A tryptophan on a helix, its broad indole ring available for packing, was the most distinctive residue of this site on ClpS, the ATP-dependent Clp protease adaptor protein from Saprospira. The binder was an antibody Fv, numbered here sequentially along each chain. All structures and binding effects below were computed, so however plausible, they remain unmeasured predictions.

Target sequence: MWKEPAIFSQRKEYHEEEEVLLMDPLKDEIKLLVYNDDHNTFDWVIESFMEVCGHTSIQAEQLSYMIHFNGKAVVKTGTKAKLKPMKEALLDRGLSAVLED

Starting design: VH: EVQLQESGPSLVKPSQTLSLTCSVTGDSISSGQLSWIRKFPGNKLEYMGYIHFRGNTYYHPSLKSRISITRDTSKNQHYLQLSSVTTEDTATYYCANLHKGYWGEGTLVTVSA VL: DIVLTQSPATLSVTPGDSVSLSCRASQSVDYFLHWYQQKSHESPRLLIKYATQLESGIPSRFSGSGSGTDFTLSINSVETEDFGMYFCQQNFSRPYTFGGGTKLEIK

Backbone model:
């Protein structure tokens, strides 16, 4: 479970889901998944997704909620060449990132 | 305020093991990953490796046979051991959380007979 | 290993000048390129992350540009506190590597 920031309960629950959920499976592409943990804060996870994967704050926040409540989420799809450095950078930041075909 | 401080001997003889401690103070750093970086004479920097908060490690391939990065979470300390040192291991050694921008002050270790 | 080549090795300028420092990678590192400053007797300080992202607390006169193999750190109107060493660093592919540095010194 991510550690909640003090203002978490005041946020609107609904975000624009299509940006996050539009990570369609594509032919010849793999997935970058991130699993939940009980160590990282929401803010650190959000910042990491924005800096490493180029997500908007809205996308990163939505992904962080999905991981928190569902245990994991697909953070990015793409070729192995594109995703491997992102996985490594997320691991370097203490997140539980894996590549999955 | 988060602070990182390296400690250990400043002089080590060839063939011995270099052992350094990184002590972390402050509330937020016990949980991240900690890297070891060294700066050689002539200002060349080398990324030596890290330890993840789950205990996973990464080591530079040229050091893999000689390096160990470990931690004691109860003491909020991280450790570097480099075995079989030579004079070419003379450098300033830093511990750092690179992603959060925290660096220790560095400690010069001289390897000399 | 990905080699990062920084040029020039030394850059002598007067405060108020604007400068650009180059970092060239031996193969693409996409945007996984970071810039550090190190002044004498100090620890390295992160300036720019992921090629273009200014680190919190860094003056806006610093900026980064580039992607792939060619990267530039720009300092608009150099101040006396800016003199020192500048390093680029990649975390695209292991082993992670640093450039050889550019020394920014007073003319």

The tryptophan, Trp44, shared a largely helical site with acidic Glu47, Glu51, Glu88 and Asp92, and nonpolar Val52, Pro85 and Met86. Each round was compared with the parent, the best design up to that point.

Round 1 combined heavy-chain H99R + light-chain F92V. His99 in CDR-H3 had packed against the target's Trp44, Asp92 and Arg93, and Phe92 in CDR-L3 against Pro85. The pair was predicted to impair binding severely, and no reliable pose emerged. Arginine may have been repelled by Arg93, or valine may have covered Pro85 poorly, but the effects could not be separated.

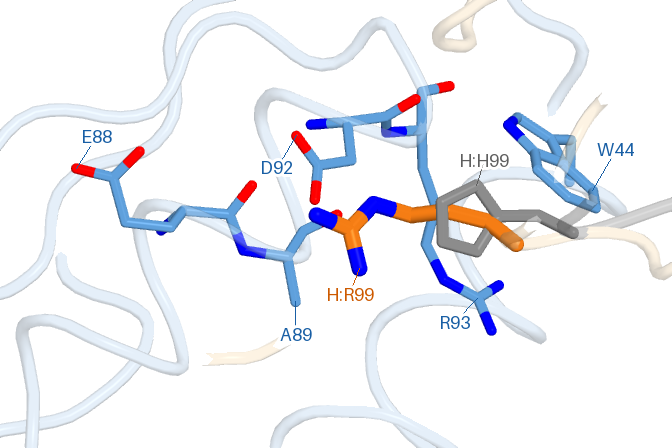
Heavy-chain H99R is overlaid on the parent's pose near target Trp44, Asp92 and Arg93, with the old side chain gray, the new one orange and target residues blue. Throughout, dashed lines are the polar contacts of just the one model drawn; the description keeps to bonds found in a majority of the models.

Round 2 made heavy-chain F53Q + light-chain F32I. Phe53 in CDR-H2 had rested on the target's His39 and Gly94, and Phe32 in CDR-L1 on Pro85 and Met86. Predicted binding was greatly impaired, and the complex could not be modelled with confidence. Both replacements removed an aromatic ring, so either could have been responsible.

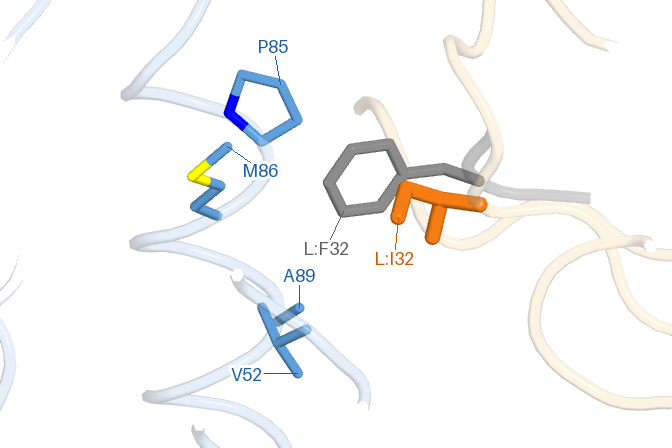
Light-chain F32I is overlaid on the parent's pose near target Pro85 and Met86.

In round 3, light-chain Y50F removed the hydroxyl from a CDR-L2 tyrosine that lay against the target's Glu51 and Val52. This was predicted to impair binding sharply, leaving no trustworthy pose. The hydroxyl may have suited the polar surroundings, but the parent showed no hydrogen bond from it to the target, so the contacts did not explain the loss.

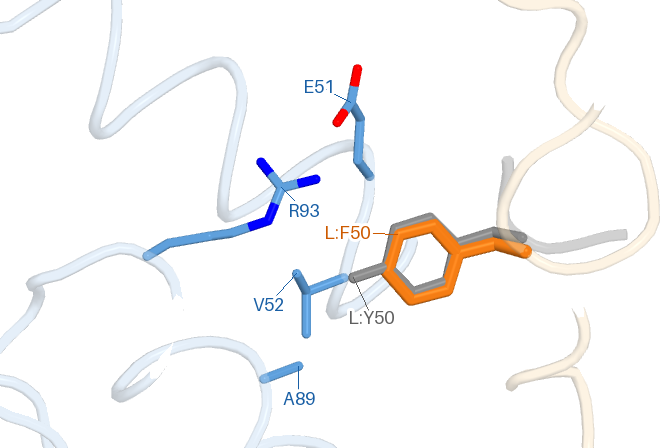
Light-chain Y50F is shown with target Glu51, Val52, Ala89 and Arg93.

Round 4, light-chain Q53N, shortened a CDR-L2 glutamine that packed on the target's Glu51 and hydrogen-bonded to its backbone. Binding was predicted to stay about the same, and the parent was kept. Asparagine made no lasting contact, suggesting that the glutamine's bond contributed little.

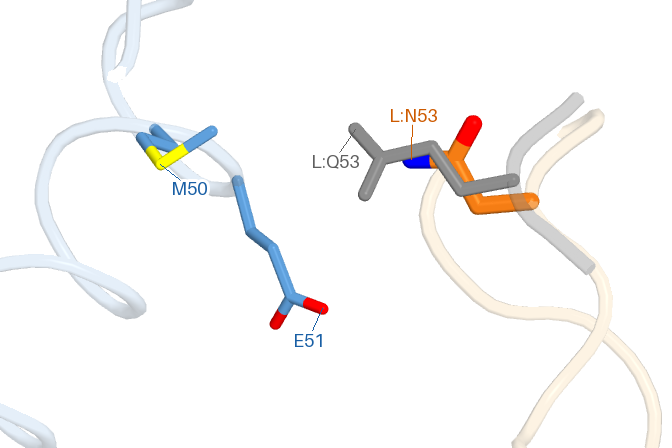
Light-chain Q53N is shown with target Met50 and Glu51.

Round 5 took light-chain F32I alone, again replacing the ring over the target's Pro85 and Met86. A large impairment of binding was predicted, with no dependable pose. Branched isoleucine was hydrophobic too, but probably could not match a flat ring against proline and methionine. This replacement was enough to account for round 2, leaving the effect of F53Q unknown.

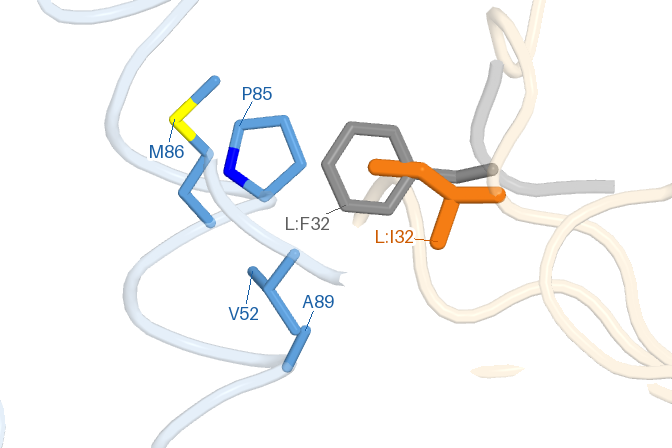
Light-chain F32I is shown with target Val52, Pro85, Met86 and Ala89.

Round 6 made heavy-chain Q33A in CDR-H1, where glutamine had packed on the target's Asp92 and hydrogen-bonded to its backbone. The replacement was predicted to improve binding, and the variant became the parent. Alanine still packed on Asp92, and its backbone hydrogen-bonded to that residue's backbone. A small side chain probably let the loop settle closer.

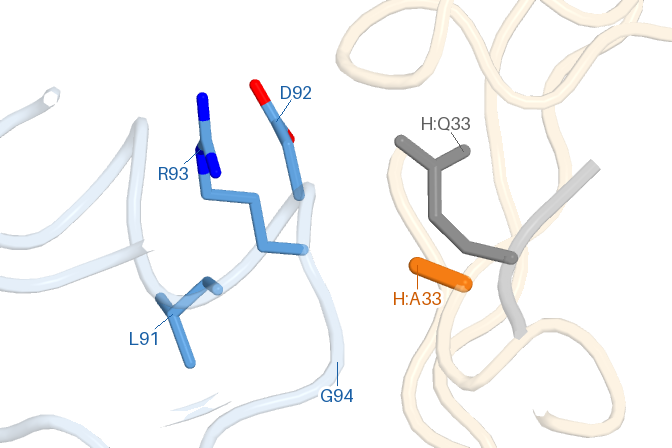
Heavy-chain Q33A is shown with target Leu91, Asp92, Arg93 and Gly94.

Heavy-chain I29L, in round 7, exchanged a CDR-H1 residue that had no steady contact with the target. Predicted binding was essentially unchanged, and the parent stayed. Leucine also made no persistent contact, so this conservative swap apparently mattered little to the interface.

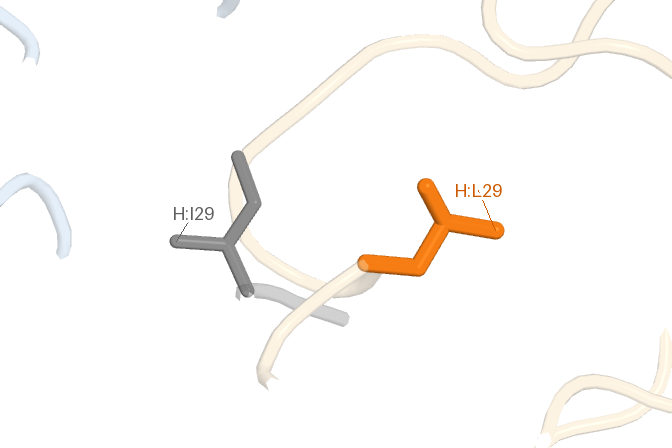
Heavy-chain I29L is shown with the old binder overlaid on the new pose and no target residue close enough to draw.

Round 8 joined light-chain Y50G + F92W, removing the ring on the target's Glu51 and Val52 and enlarging the one on Pro85. Together they were predicted to impair binding heavily, and no credible pose was found. Given round 3, losing the tyrosine was a likely cause, though tryptophan could also have contributed.

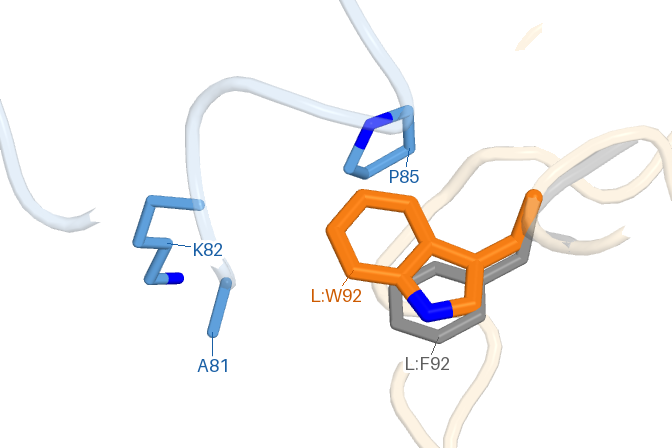
Light-chain F92W is overlaid on the parent's pose near target Ala81, Lys82 and Pro85.

Round 9 brought heavy-chain K100R to CDR-H3, where lysine had packed on the target's Trp44. The prediction was improved binding, and this design became the parent. Arginine kept the same contact, so the gain may have come from its quality: a flat, positively charged guanidinium group can lie against an indole ring more broadly than a lysine amine.

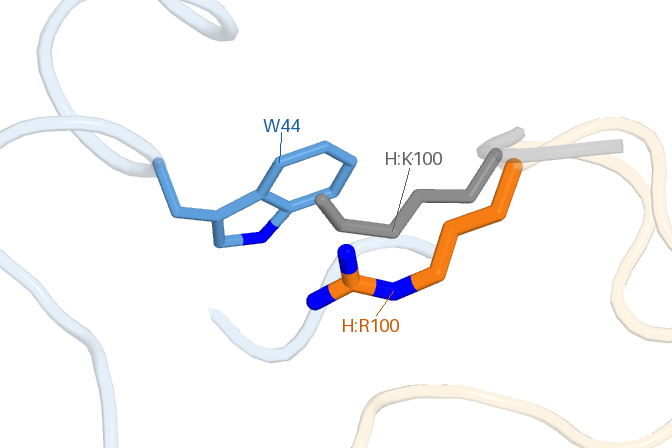
Heavy-chain K100R is shown with target Trp44.

Round 10 made heavy-chain H52N + F53S in CDR-H2. His52 had hydrogen-bonded to the backbone of the target's Leu91, while Phe53 lay on His39 and Gly94. The pair was predicted to improve binding and was carried forward. Asn52 kept the Leu91 bond and packed on Gly94, and Ser53 hydrogen-bonded to the target's Asn40.

Elsewhere, heavy-chain Ser31 reached Trp44, and heavy-chain Tyr50 packed on and hydrogen-bonded to Asp92. Heavy-chain Ala33 and His99 lost their bonds to the Asp92 backbone, and Ala33 its packing. Smaller polar residues seemed to let the heavy chain reseat against the target's loops, though neither replacement could be credited alone.

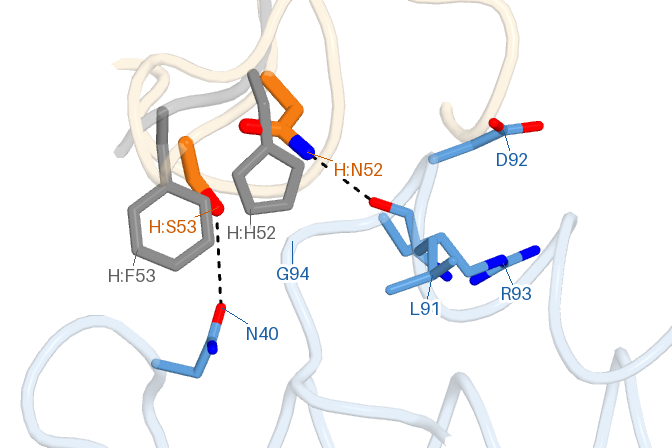
Heavy-chain H52N + F53S is shown near target Asn40, Leu91 and Gly94, with the old binder overlaid on the new pose.

Round 11 paired heavy-chain G32K + R100I. Gly32 in CDR-H1 had only grazed the target's Trp44, Asp92 and Arg93, while Arg100 packed on Trp44 and, in this parent, formed a salt bridge with Glu47. Binding was predicted to be strongly impaired. Ile100 still met Trp44 but could not pair with Glu47, and Lys32 merely brushed His39. Heavy-chain Ile29 took up contact with Trp44 as Ser31 lost it, and heavy-chain Arg54 left His39 and Ser96. Lost charge, added bulk or both may have shifted the loops.

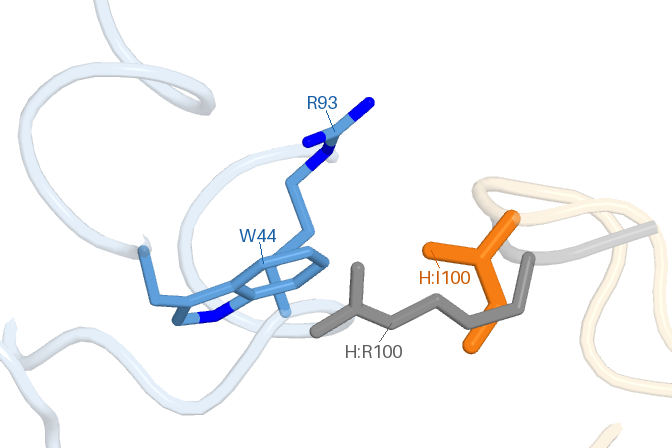
Heavy-chain R100I is shown near target Trp44 and Arg93, with the old binder overlaid on the new pose.

Round 12 changed only that glycine beside the target's Trp44, Asp92 and Arg93, with heavy-chain G32H. This was predicted to impair binding. Histidine found no stable partner, heavy-chain Ser31 came off Trp44, and light-chain Arg94 lost its salt bridge to Glu88. As with lysine, a side chain here probably disturbed a close fit or a backbone shape that glycine allowed.

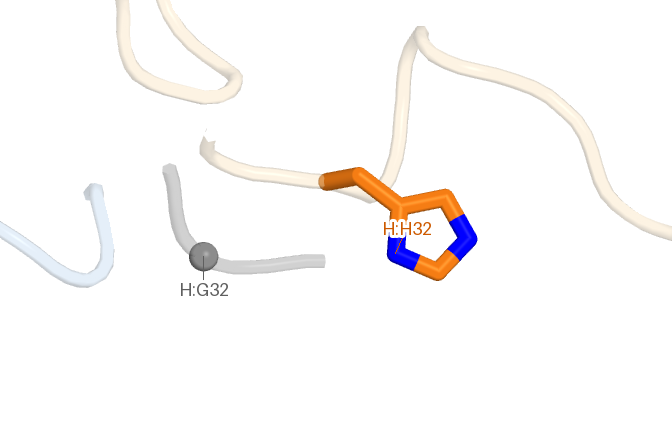
Heavy-chain G32H is shown with the old binder overlaid on the new pose and no target residue within drawing distance.

In round 13, heavy-chain S31P replaced the CDR-H1 serine that packed on the target's Trp44. No appreciable change in binding was predicted, and serine was retained. Proline packed on the same residue, suggesting that this contact needed no hydroxyl.

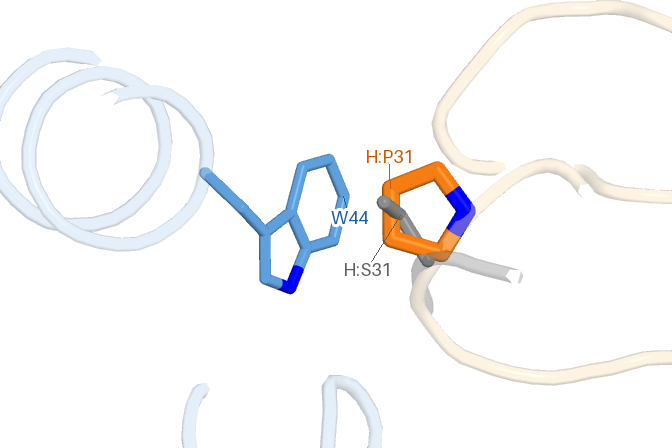
Heavy-chain S31P is shown with target Trp44.

Round 14 combined light-chain Y50L + F92W, at the residues covering the target's Glu51 and Val52, and Pro85, respectively. The combination was predicted to impair binding greatly. Trp92 still met Pro85, but Leu50 reached only Glu51. Light-chain Phe32 lost its packing on Pro85 and Met86, and light-chain Lys49 its packing on Glu51. Either replacement could have unseated this patch, and F92W was never tested alone.

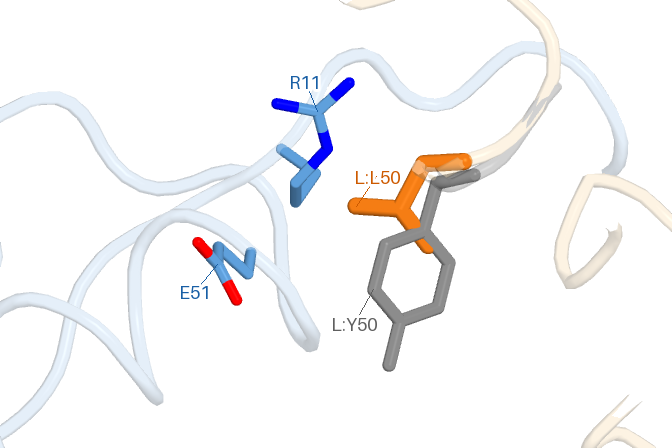
Light-chain Y50L is shown near target Arg11 and Glu51, with the old binder overlaid on the new pose.

Round 15, light-chain Y50D, put aspartate in place of the ring lying on the target's Glu51 and Val52. Predicted binding was severely impaired, and the pose became uncertain. A short acid would offer little packing and could repel Glu51. Since even phenylalanine had fared badly, the position seemed to need both ring and hydroxyl.

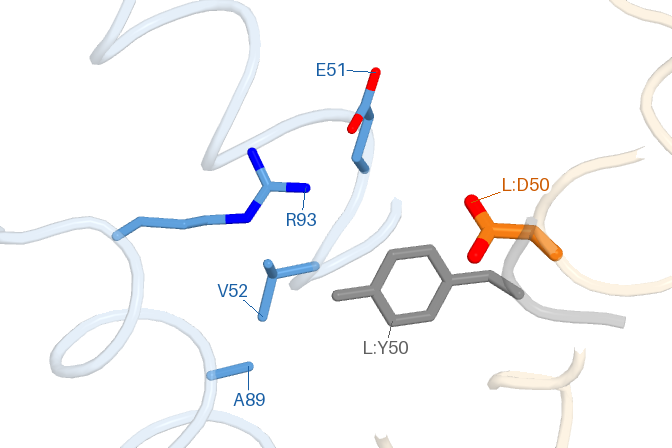
Light-chain Y50D is shown with target Glu51, Val52, Ala89 and Arg93.

Round 16 made light-chain Q53H + Y96K. Gln53 had bonded to the backbone of the target's Glu51, and Tyr96 in CDR-L3 had both packed on and hydrogen-bonded to Asp92. The pair was predicted to impair binding. His53 made no regular contact, Lys96 formed a salt bridge with Asp92, and light-chain Arg94 gained packing on Glu88. Since losing the Gln53 contact had been tolerated in round 4, the likelier explanation was that a flexible lysine substituted poorly for the ring, although this was not isolated.

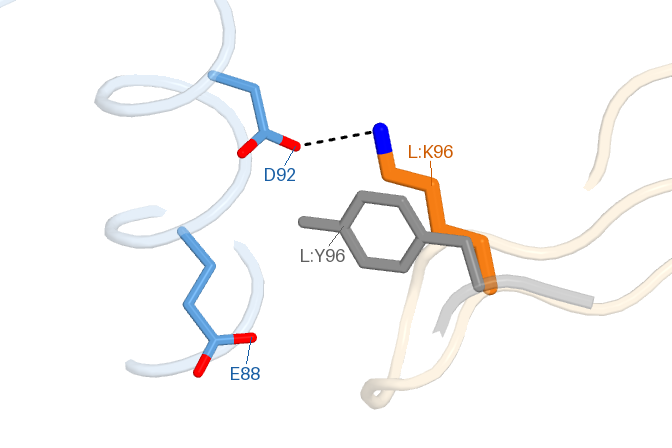
Light-chain Y96K is shown with target Glu88 and Asp92.

Round 17 introduced light-chain Y31E + Q53E. Tyr31 in CDR-L1 had hydrogen-bonded to the backbone of the target's Val52, and Gln53 to that of Glu51. A major impairment of binding was predicted. Both bonds disappeared, with Glu31 only skimming the target's Lys82 and Glu53 holding no contact. Glutamate cannot donate a hydrogen bond to a backbone carbonyl, and added negative charge probably suited this acidic site poorly, though each replacement's share was unknown.

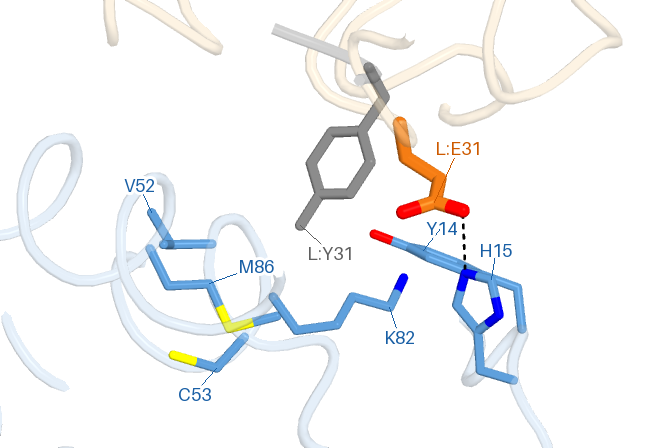
Light-chain Y31E is shown with target residues including Val52, Cys53 and Lys82.

Round 18 made heavy-chain A33I, where alanine now only lightly touched the target's Asp92. It was predicted to impair binding, so alanine stayed. Isoleucine packed on Asp92 and Arg93, and heavy-chain Asn52 gained a bond to the Asp92 backbone. However, heavy-chain Arg54 lost its salt bridge to Asp37, and Arg100 came off Trp44. As with the original glutamine, bulk here probably hindered the seating of neighboring loops.

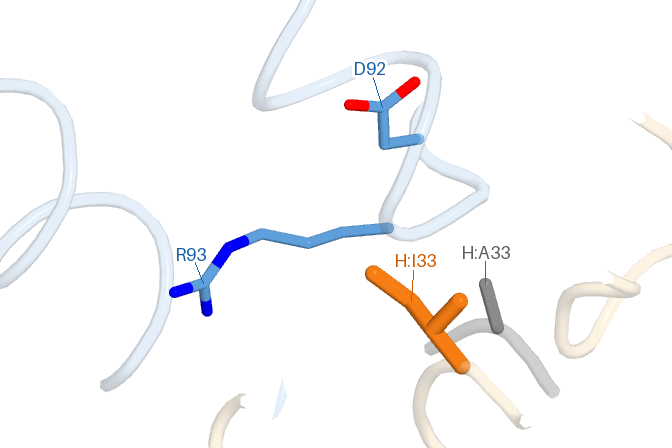
Heavy-chain A33I is shown with target Asp92 and Arg93.

The best design was the one from round 10, carrying heavy-chain Q33A + H52N + F53S + K100R and the original light chain. It was predicted to improve binding greatly over the start, with a confidently modelled interface.

Final design: VH: EVQLQESGPSLVKPSQTLSLTCSVTGDSISSGALSWIRKFPGNKLEYMGYINSRGNTYYHPSLKSRISITRDTSKNQHYLQLSSVTTEDTATYYCANLHRGYWGEGTLVTVSA VL: DIVLTQSPATLSVTPGDSVSLSCRASQSVDYFLHWYQQKSHESPRLLIKYATQLESGIPSRFSGSGSGTDFTLSINSVETEDFGMYFCQQNFSRPYTFGGGTKLEIK

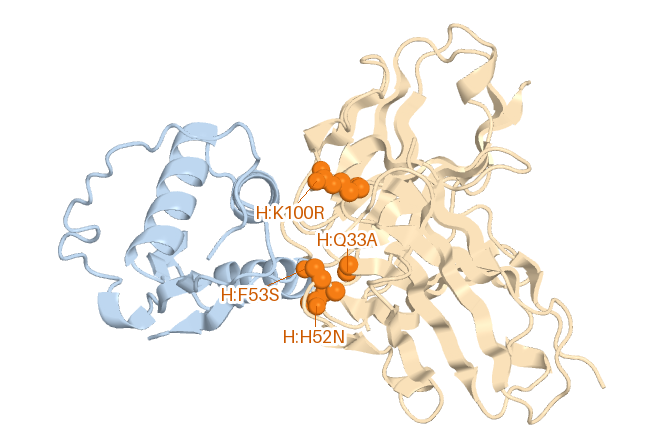
The whole final complex is shown with the target pale blue, the binder pale orange and the side chains that differ from the start as orange spheres.

For the heavy chain, the predictions favored arginine at 100 against the target's Trp44 and Glu47, with His99 retained beside Trp44 and Arg93. They favored little bulk at 32 and 33, and the small polar pair Asn52 and Ser53 against Leu91, Gly94 and Asn40, while Arg54 reached Asp37 and Ser96. The target's Asp92 was held by heavy-chain Tyr50 and light-chain Tyr96 and Arg94, the arginine also pairing with Glu88.

For the light chain, the predictions most clearly favored tyrosine at 50 over Glu51 and Val52, and phenylalanine at 32 over Pro85 and Met86. Support for keeping Tyr31, Phe92 and Tyr96 came only from paired replacements, and the salt bridges from Asp30 to the target's Lys82 and Lys49 to its Glu51 went untested. Light-chain 53 and heavy-chain 29 and 31 each tolerated a substitution. The predictions argued against trading away light-chain aromatic rings, adding acids near Glu51, and enlarging heavy-chain 32 or 33, even when the larger residue made new contacts.